# Nanobody changes against a bacterial DUF1801 domain-containing protein

Target, a bacterial DUF1801 domain-containing protein: MQTNPKVDEFMDELEHPLKEELQVVRRIILEANPKMTEDIKWGGPTFSYGKNMATLTVRTKKFVHLFFQEGASIKDNSGLLDGDAEHVRVARFHSMEEVEEKKDDLVAVVEEFVRMQEAE

Starting nanobody, numbered sequentially rather than by an antibody scheme: QVQLVETGGGSVQAGDSLTLSCAASERISRFYFMGWYRQVPGKEREPVAALDSGGSSTNYADSVEGRFTISRDNAKNTMYLRMSSLKPEDTAVYYCAAYLLTPRGNILDYWGQGTQVTVSS

In silico complex, binder last:
Amino acid sequence: MQTNPKVDEFMDELEHPLKEELQVVRRIILEANPKMTEDIKWGGPTFSYGKNMATLTVRTKKFVHLFFQEGASIKDNSGLLDGDAEHVRVARFHSMEEVEEKKDDLVAVVEEFVRMQEAE
Amino acid sequence: QVQLVETGGGSVQAGDSLTLSCAASERISRFYFMGWYRQVPGKEREPVAALDSGGSSTNYADSVEGRFTISRDNAKNTMYLRMSSLKPEDTAVYYCAAYLLTPRGNILDYWGQGTQVTVSS
């Protein structure tokens, strides 16, 4: 798996109590589909295929916070994507255990997003 | 309920400058992000620029970087988009958006009604 050096540098310099969890979530997303790319945008690691899918926001220290600007459009049967805003959804991970518990749900969200972009 | 009102749109010629304003009904320092989006009829809206709650981090779409500048004035509860070197492809309805992070970690989004920018060649 190739990572973006800009994101690697951002993560290397980051001070965050859940830094290891952030890195595991990042890896899950990139490994879920080899067509996913990453960059630093919107204040953190941002994952894209054709369009931006999600950003790891690093300001909250209490959990890993994954922000989906258009998350309402992504079909998610698991409840991983939370919220009732018109467009925005979020996923939260409070520990490595929770990252592991939700891994398959996150992979399914990434694959649904990629499928949506390819069908368009 | 947060209200956002855009002003400053209009018709200009290629190469001109224009500044958009977004007035908020609440203190803008409370928002997690504020930003500008644009939409051409028949296409999905696209992000243009964003600015975080501290005002120190800005982001721009590749198509506008170097030409557009986002800023804010907390005392006036107003965000701005200064657009320079305008091109016909910048023609769109421009929306301001504000994102509020709740204590549970959800994000609520608020949108203005939009202002038209038309750039003639």

All structures and binding outcomes here came from a model's predictions of each variant's interface, not from measurements.

## Round 1: F33→P

Proline replaced F33 in the binder's CDR1, which rested against target W42. The predicted effect was negative. P33 still touched W42, and binder Y32 gained a hydrogen bond to that tryptophan's backbone while binder N59 lost one. Proline may have been too short or too rigid here.

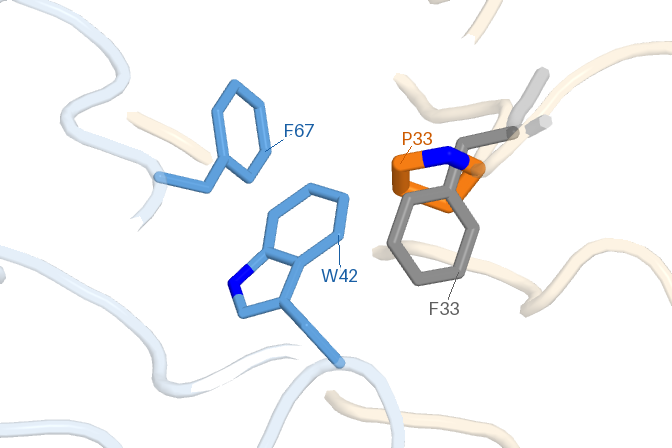
F33→P near target W42 and F67, with the old side chain gray, the new one orange and target residues blue. Only one of the repeated predictions is pictured each time, with dashes for its possible hydrogen bonds; the text goes by what most predictions agree on, which may be fewer bonds.

## Round 2: L101→F and I107→L

In CDR3, L101 grazed target H65, while I107 lay across target H65, F67, V88 and V90. The variant ranked far worse and could not be placed reliably. Either the bulkier ring or leucine's different branching might have spoiled the fit to this largely hydrophobic patch.

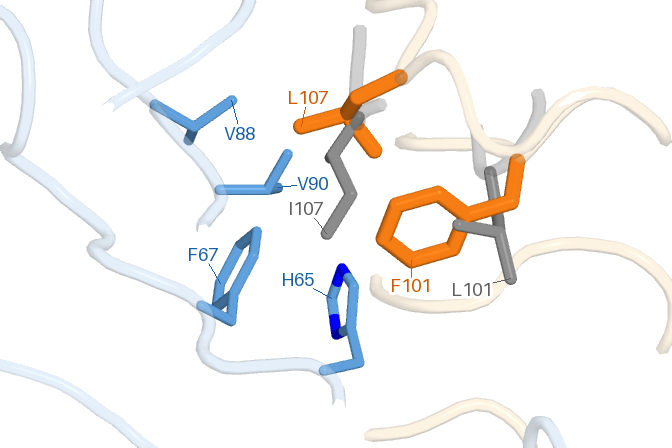
L101→F and I107→L with target H65, F67, V88 and V90.

## Round 3: F33→K

Lysine replaced the binder ring that packed against target W42. The modelled interface deteriorated. K33 kept that contact and binder Y32 reached target F67, but binder I107 lost target H65 and binder D109 lost target V88. A charged tip perhaps suited these aromatic surroundings poorly.

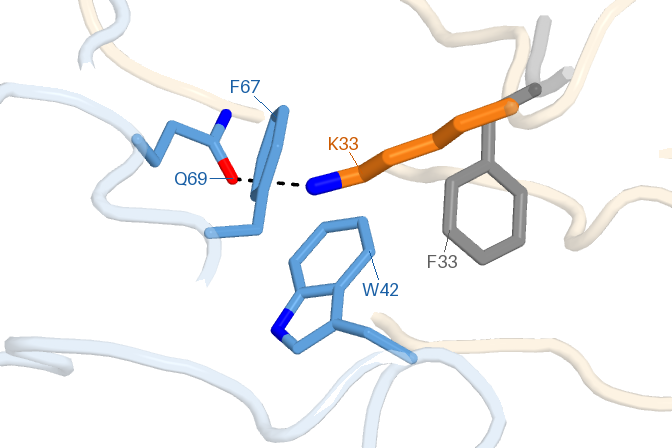
F33→K with target W42, F67 and Q69.

## Round 4: G105→S and L108→A

The backbone of CDR3 residue G105 hydrogen-bonded to target H65 and R92, whereas L108 had no consistent partner. Together the changes were predicted to weaken binding greatly, leaving no dependable pose. Glycine's contacts made its loss the likelier cause, although this round could not separate the two.

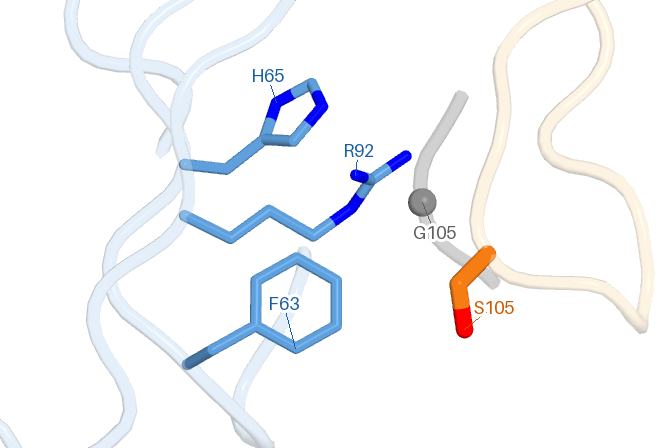
G105→S with target F63, H65 and R92.

## Round 5: Y32→F and Y99→N

Y32 in CDR1 hydrogen-bonded to target T57 and leaned on T57 and R59, while Y99 in CDR3 covered target F67 and V88. The predicted effect was strongly negative, and the binder's placement became uncertain. Small, polar asparagine was plausibly a poor cover for hydrophobic residues, though losing Y32's hydroxyl could also have mattered.

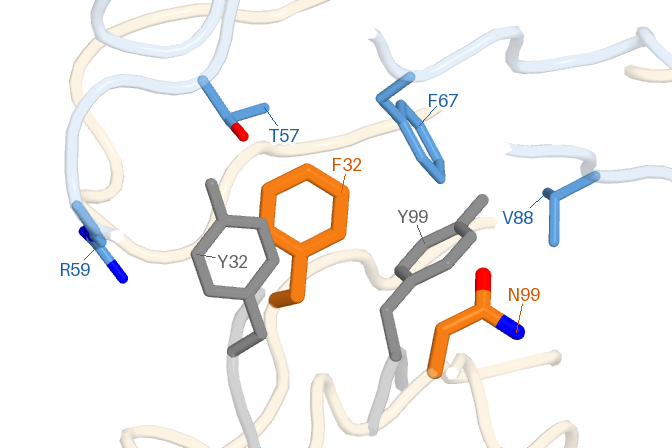
Y32→F and Y99→N with target T57, R59, F67 and V88.

## Round 6: G105→I

Isoleucine replaced the binder glycine whose backbone bonded to target H65 and R92. This ranked far worse, with no reliable pose. Glycine fits tight spaces and adopts backbone angles that a branched residue resists, and the loop may have needed either property.

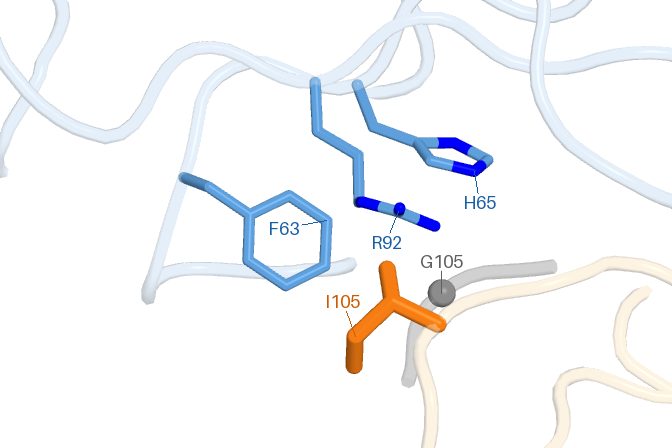
G105→I with target F63, H65 and R92.

## Round 7: Y99→I and N106→V

The baseline was still the starting design, whose Y99 touched target F67 and V88 and whose N106 hydrogen-bonded to target R92. The modelled interface improved, and both CDR3 changes entered the baseline.

I99 kept both hydrophobic partners, while V106 only brushed R92. The pose shifted: binder Y32 reached target F67 and the W42 backbone, and binder F33 met target Q69. Framework Y37 lost its hydrogen bond to Q69, and framework E44 moved away from both its salt bridge partner, target K51, and the like-charged target E120. A more compact hydrophobe at 99 may have let CDR1 settle closer, but neither change was tested alone.

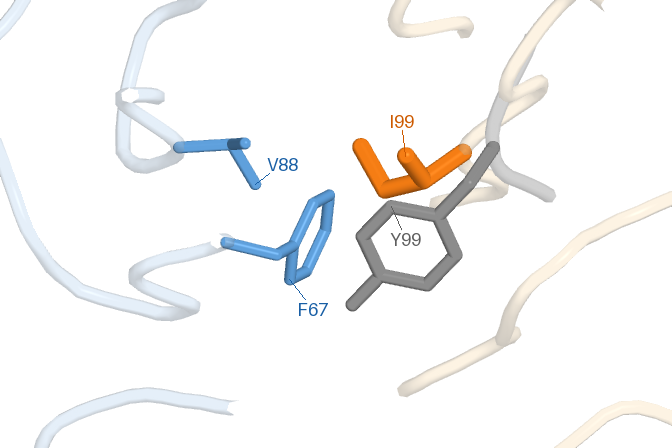
Y99→I with target F67 and V88.

## Round 8: Y32→R and V106→D

Binder Y32 now bonded to the backbone of target W42 and touched T57 and F67, while binder V106 hardly reached target R92. The pair was predicted to strengthen binding and was carried forward.

R32 kept the backbone bond and packed against W42 and F67, despite lying near positively charged target R59. D106 formed a salt bridge with R92. Binder R104 regained a backbone bond to R92 and binder I107 reached target A85, though binder L101 left target T57. Charge pairing and packing by arginine's long side chain could both have contributed.

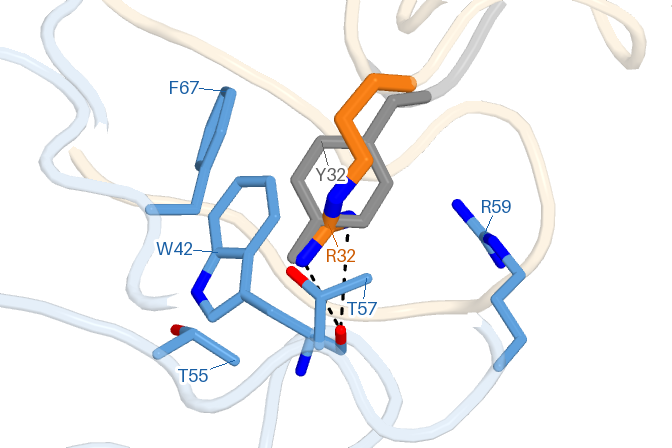
Y32→R with target W42, T55, T57, R59 and F67.

## Round 9: D52→R

This change reversed the charge of a CDR2 residue lying against target W42. The modelled interface deteriorated sharply, and no trustworthy pose emerged. Arginine may have been too large for the space beside the tryptophan.

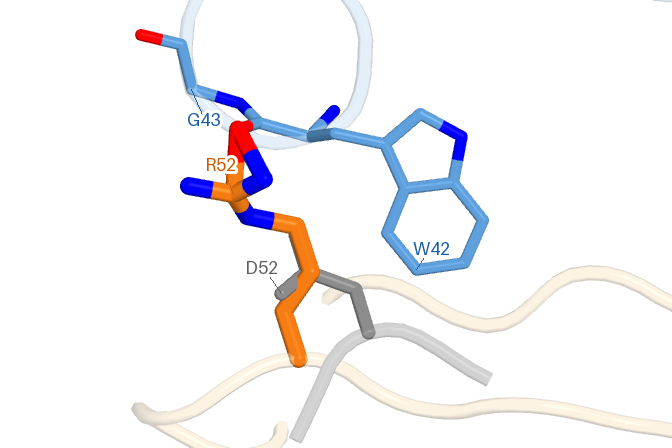
D52→R with target W42 and G43.

## Round 10: F33→T and L101→I

In the baseline, binder F33 touched target W42, F67, Q69 and V88, and binder L101 rested on target H65. The variant ranked far worse and had no clear placement. Threonine was perhaps too short to span that surface, although isoleucine's branch near the backbone could also have disturbed CDR3.

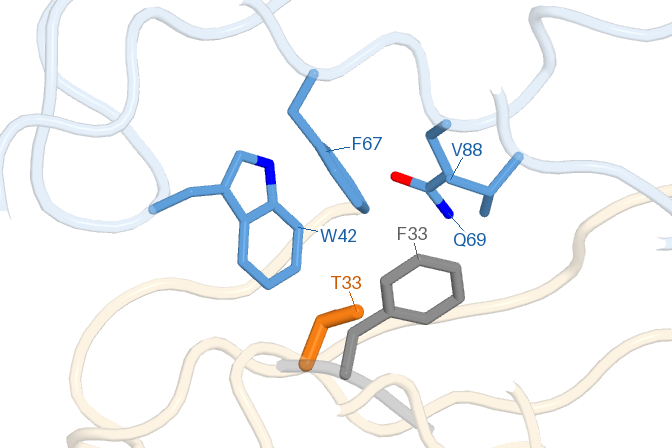
F33→T with target W42, F67, Q69 and V88.

## Round 11: F33→M

Methionine replaced the same binder ring amid target W42, F67, Q69 and V88. The predicted effect was positive, so M33 joined the baseline. It kept all those partners except V88, and binder A50 gained contact with W42. A long, flexible, uncharged chain probably fitted this surface in a way that proline, lysine and threonine could not, though those were tried on earlier baselines.

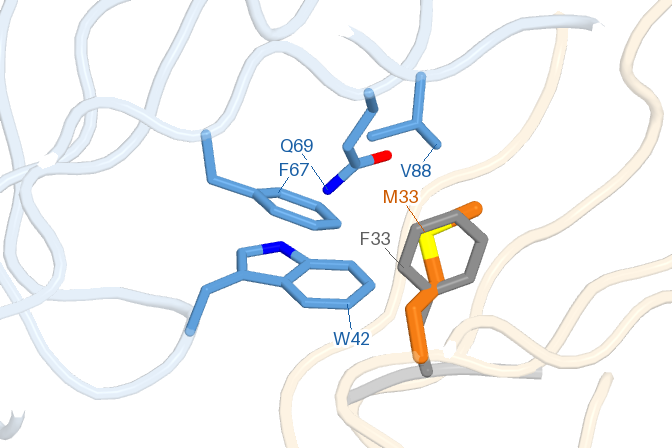
F33→M with target W42, F67, Q69 and V88.

## Round 12: G105→L

Binder G105, still bonded through its backbone to target H65 and R92, became leucine. Predicted binding weakened greatly. L105 touched target F63 and kept the R92 bond but lost the H65 bond. Binder L101 also left H65, and binder R104 lost its bond to R92, suggesting that the added bulk displaced the loop.

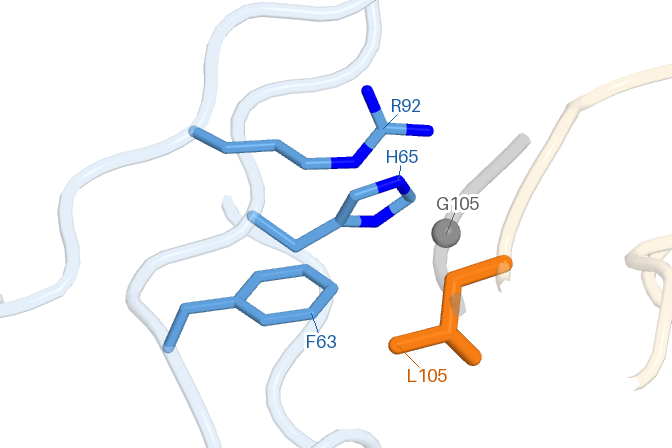
G105→L with target F63, H65 and R92.

## Round 13: R104→D

Aspartate replaced a CDR3 arginine that held target R92 through its backbone. The ranking was essentially unchanged, and the baseline kept R104. D104 preserved that bond and added a salt bridge to target K62. The backbone seemed to matter more than the charge, and the contacts did not explain why the new bridge brought no gain.

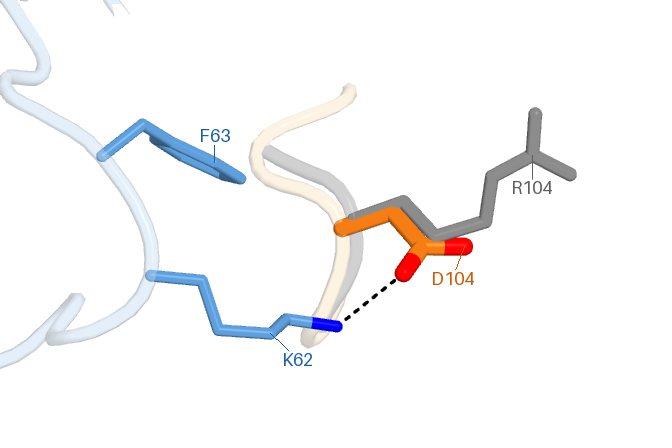
R104→D with target K62 and F63.

## Round 14: N59→T and D106→Q

Binder N59 in CDR2 hydrogen-bonded to target Q69, while binder D106 paired with target R92 close to the like-charged D82. The predicted effect was strongly negative, with the pose left unresolved. Neutral glutamine could not form a salt bridge and threonine might not have reached Q69, so either could have been responsible.

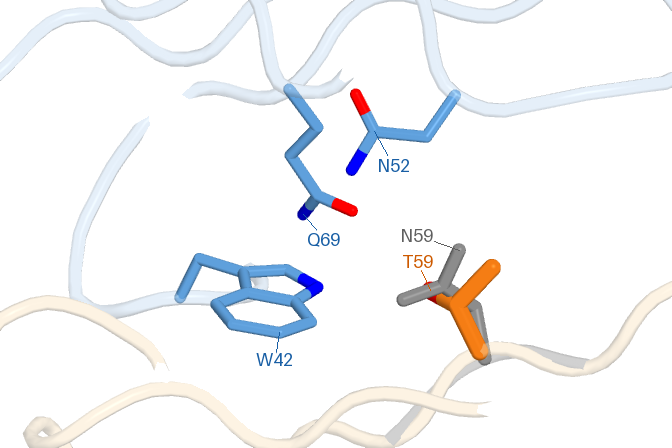
N59→T, laid onto the earlier design's pose, with target W42, N52 and Q69.

## Round 15: G105→S

Serine, this time alone, replaced the binder glycine bonded to target H65 and R92. The design ranked far worse. S105 hydrogen-bonded to target T60, touched F63 and H65, and kept the R92 bond, but the backbone bond to H65 disappeared. Binder L101 moved from H65 to target F67, and binder M33 and A50 lost packing contacts. Even a small side chain apparently unsettled the loop, despite the contacts it added.

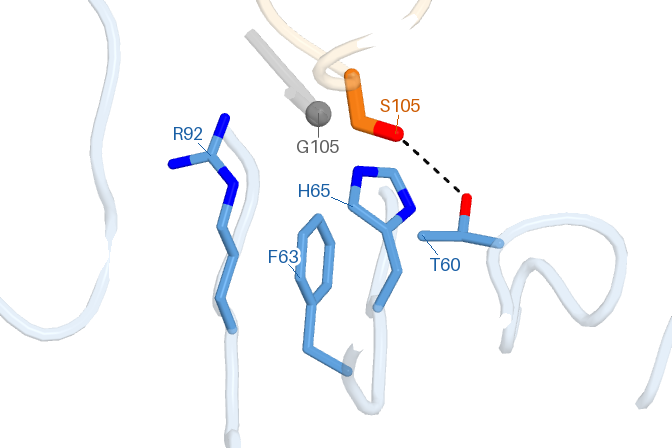
G105→S with target T60, F63, H65 and R92.

## Round 16: L51→Y and D52→G

In CDR2, L51 only skimmed target W42, whereas D52 packed against it. The modelled interface deteriorated markedly. Neither new residue made much contact with W42, and binder M33 lost target F67. Together with round 9, this suggested that position 52 needed a modestly sized or acidic side chain, though the tyrosine may have shared the blame.

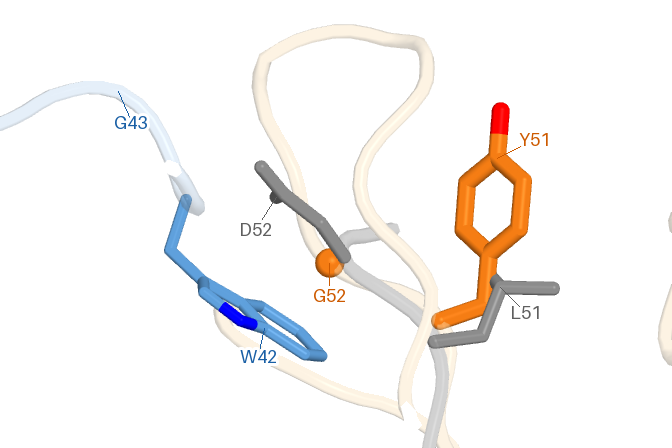
L51→Y and D52→G with target W42 and G43.

## Round 17: R104→I and D109→L

In CDR3, R104 made its backbone bond to target R92, and D109 touched target A85 and hydrogen-bonded to the E86 backbone. The pair ranked worse. I104 kept its bond, while L109 retained only the A85 contact. Other contacts rearranged, with binder Y37 losing its bond to target E70 and binder I107 leaving target F67. Leucine's inability to replace aspartate's hydrogen bond was a plausible cause, but it was not isolated.

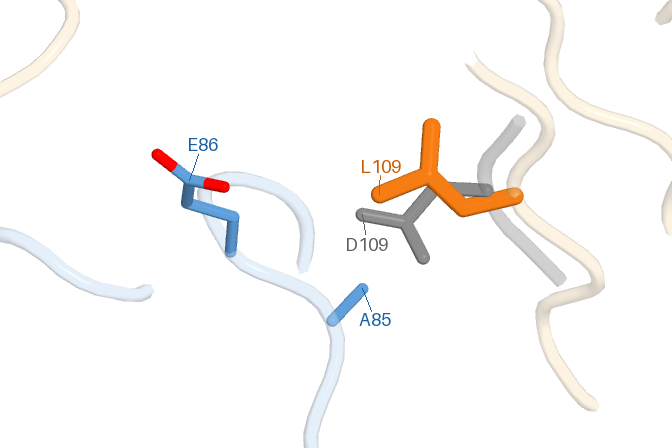
D109→L with target A85 and E86.

## The resulting design

The best design was the baseline from round 11. It carried Y32→R, F33→M, Y99→I and N106→D (by way of valine), ranked far better than the start, and had a confidently predicted interface.

Its sequence: QVQLVETGGGSVQAGDSLTLSCAASERISRFRMMGWYRQVPGKEREPVAALDSGGSSTNYADSVEGRFTISRDNAKNTMYLRMSSLKPEDTAVYYCAAILLTPRGDILDYWGQGTQVTVSS

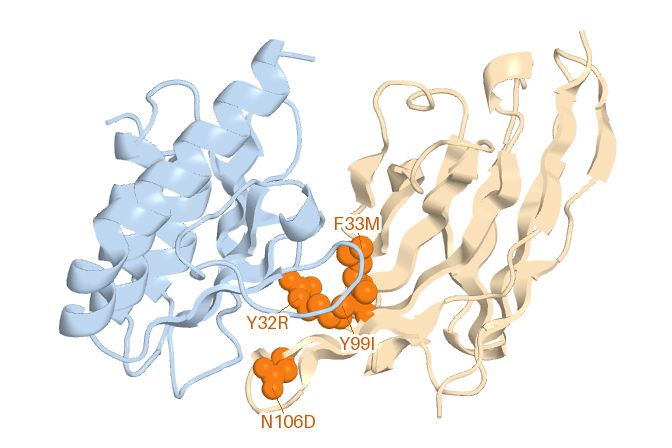
The whole final complex, with the target pale blue, the binder pale orange and side chains that differ from the start as orange spheres.

## What this target wants from a binder

The predictions favored surrounding target W42 with binder R32, M33, A50, D52 and S57. Position 33 did best with flexible, nonpolar methionine, while arginine at 32 offered both packing and a hydrogen bond.

On the target's strands, they favored aliphatic CDR3 side chains: I99 and I107 over target F67 and V88, with I107 also reaching V90, and L101 against target H65. Polar contacts flanked this patch. Binder D106 paired with target R92, binder D109 bonded to the target E86 backbone, and the backbone of binder G105 held H65 and R92. Binder position 104 tolerated a charge reversal.

Above all, the predictions argued against replacing binder G105. They also disfavored proline or lysine at 33 and arginine at 52. Less certainly, because the evidence came from paired changes, they disfavored a small polar residue at 99, reshaping 101 or 107, and removing the acids at 52, 106 or 109.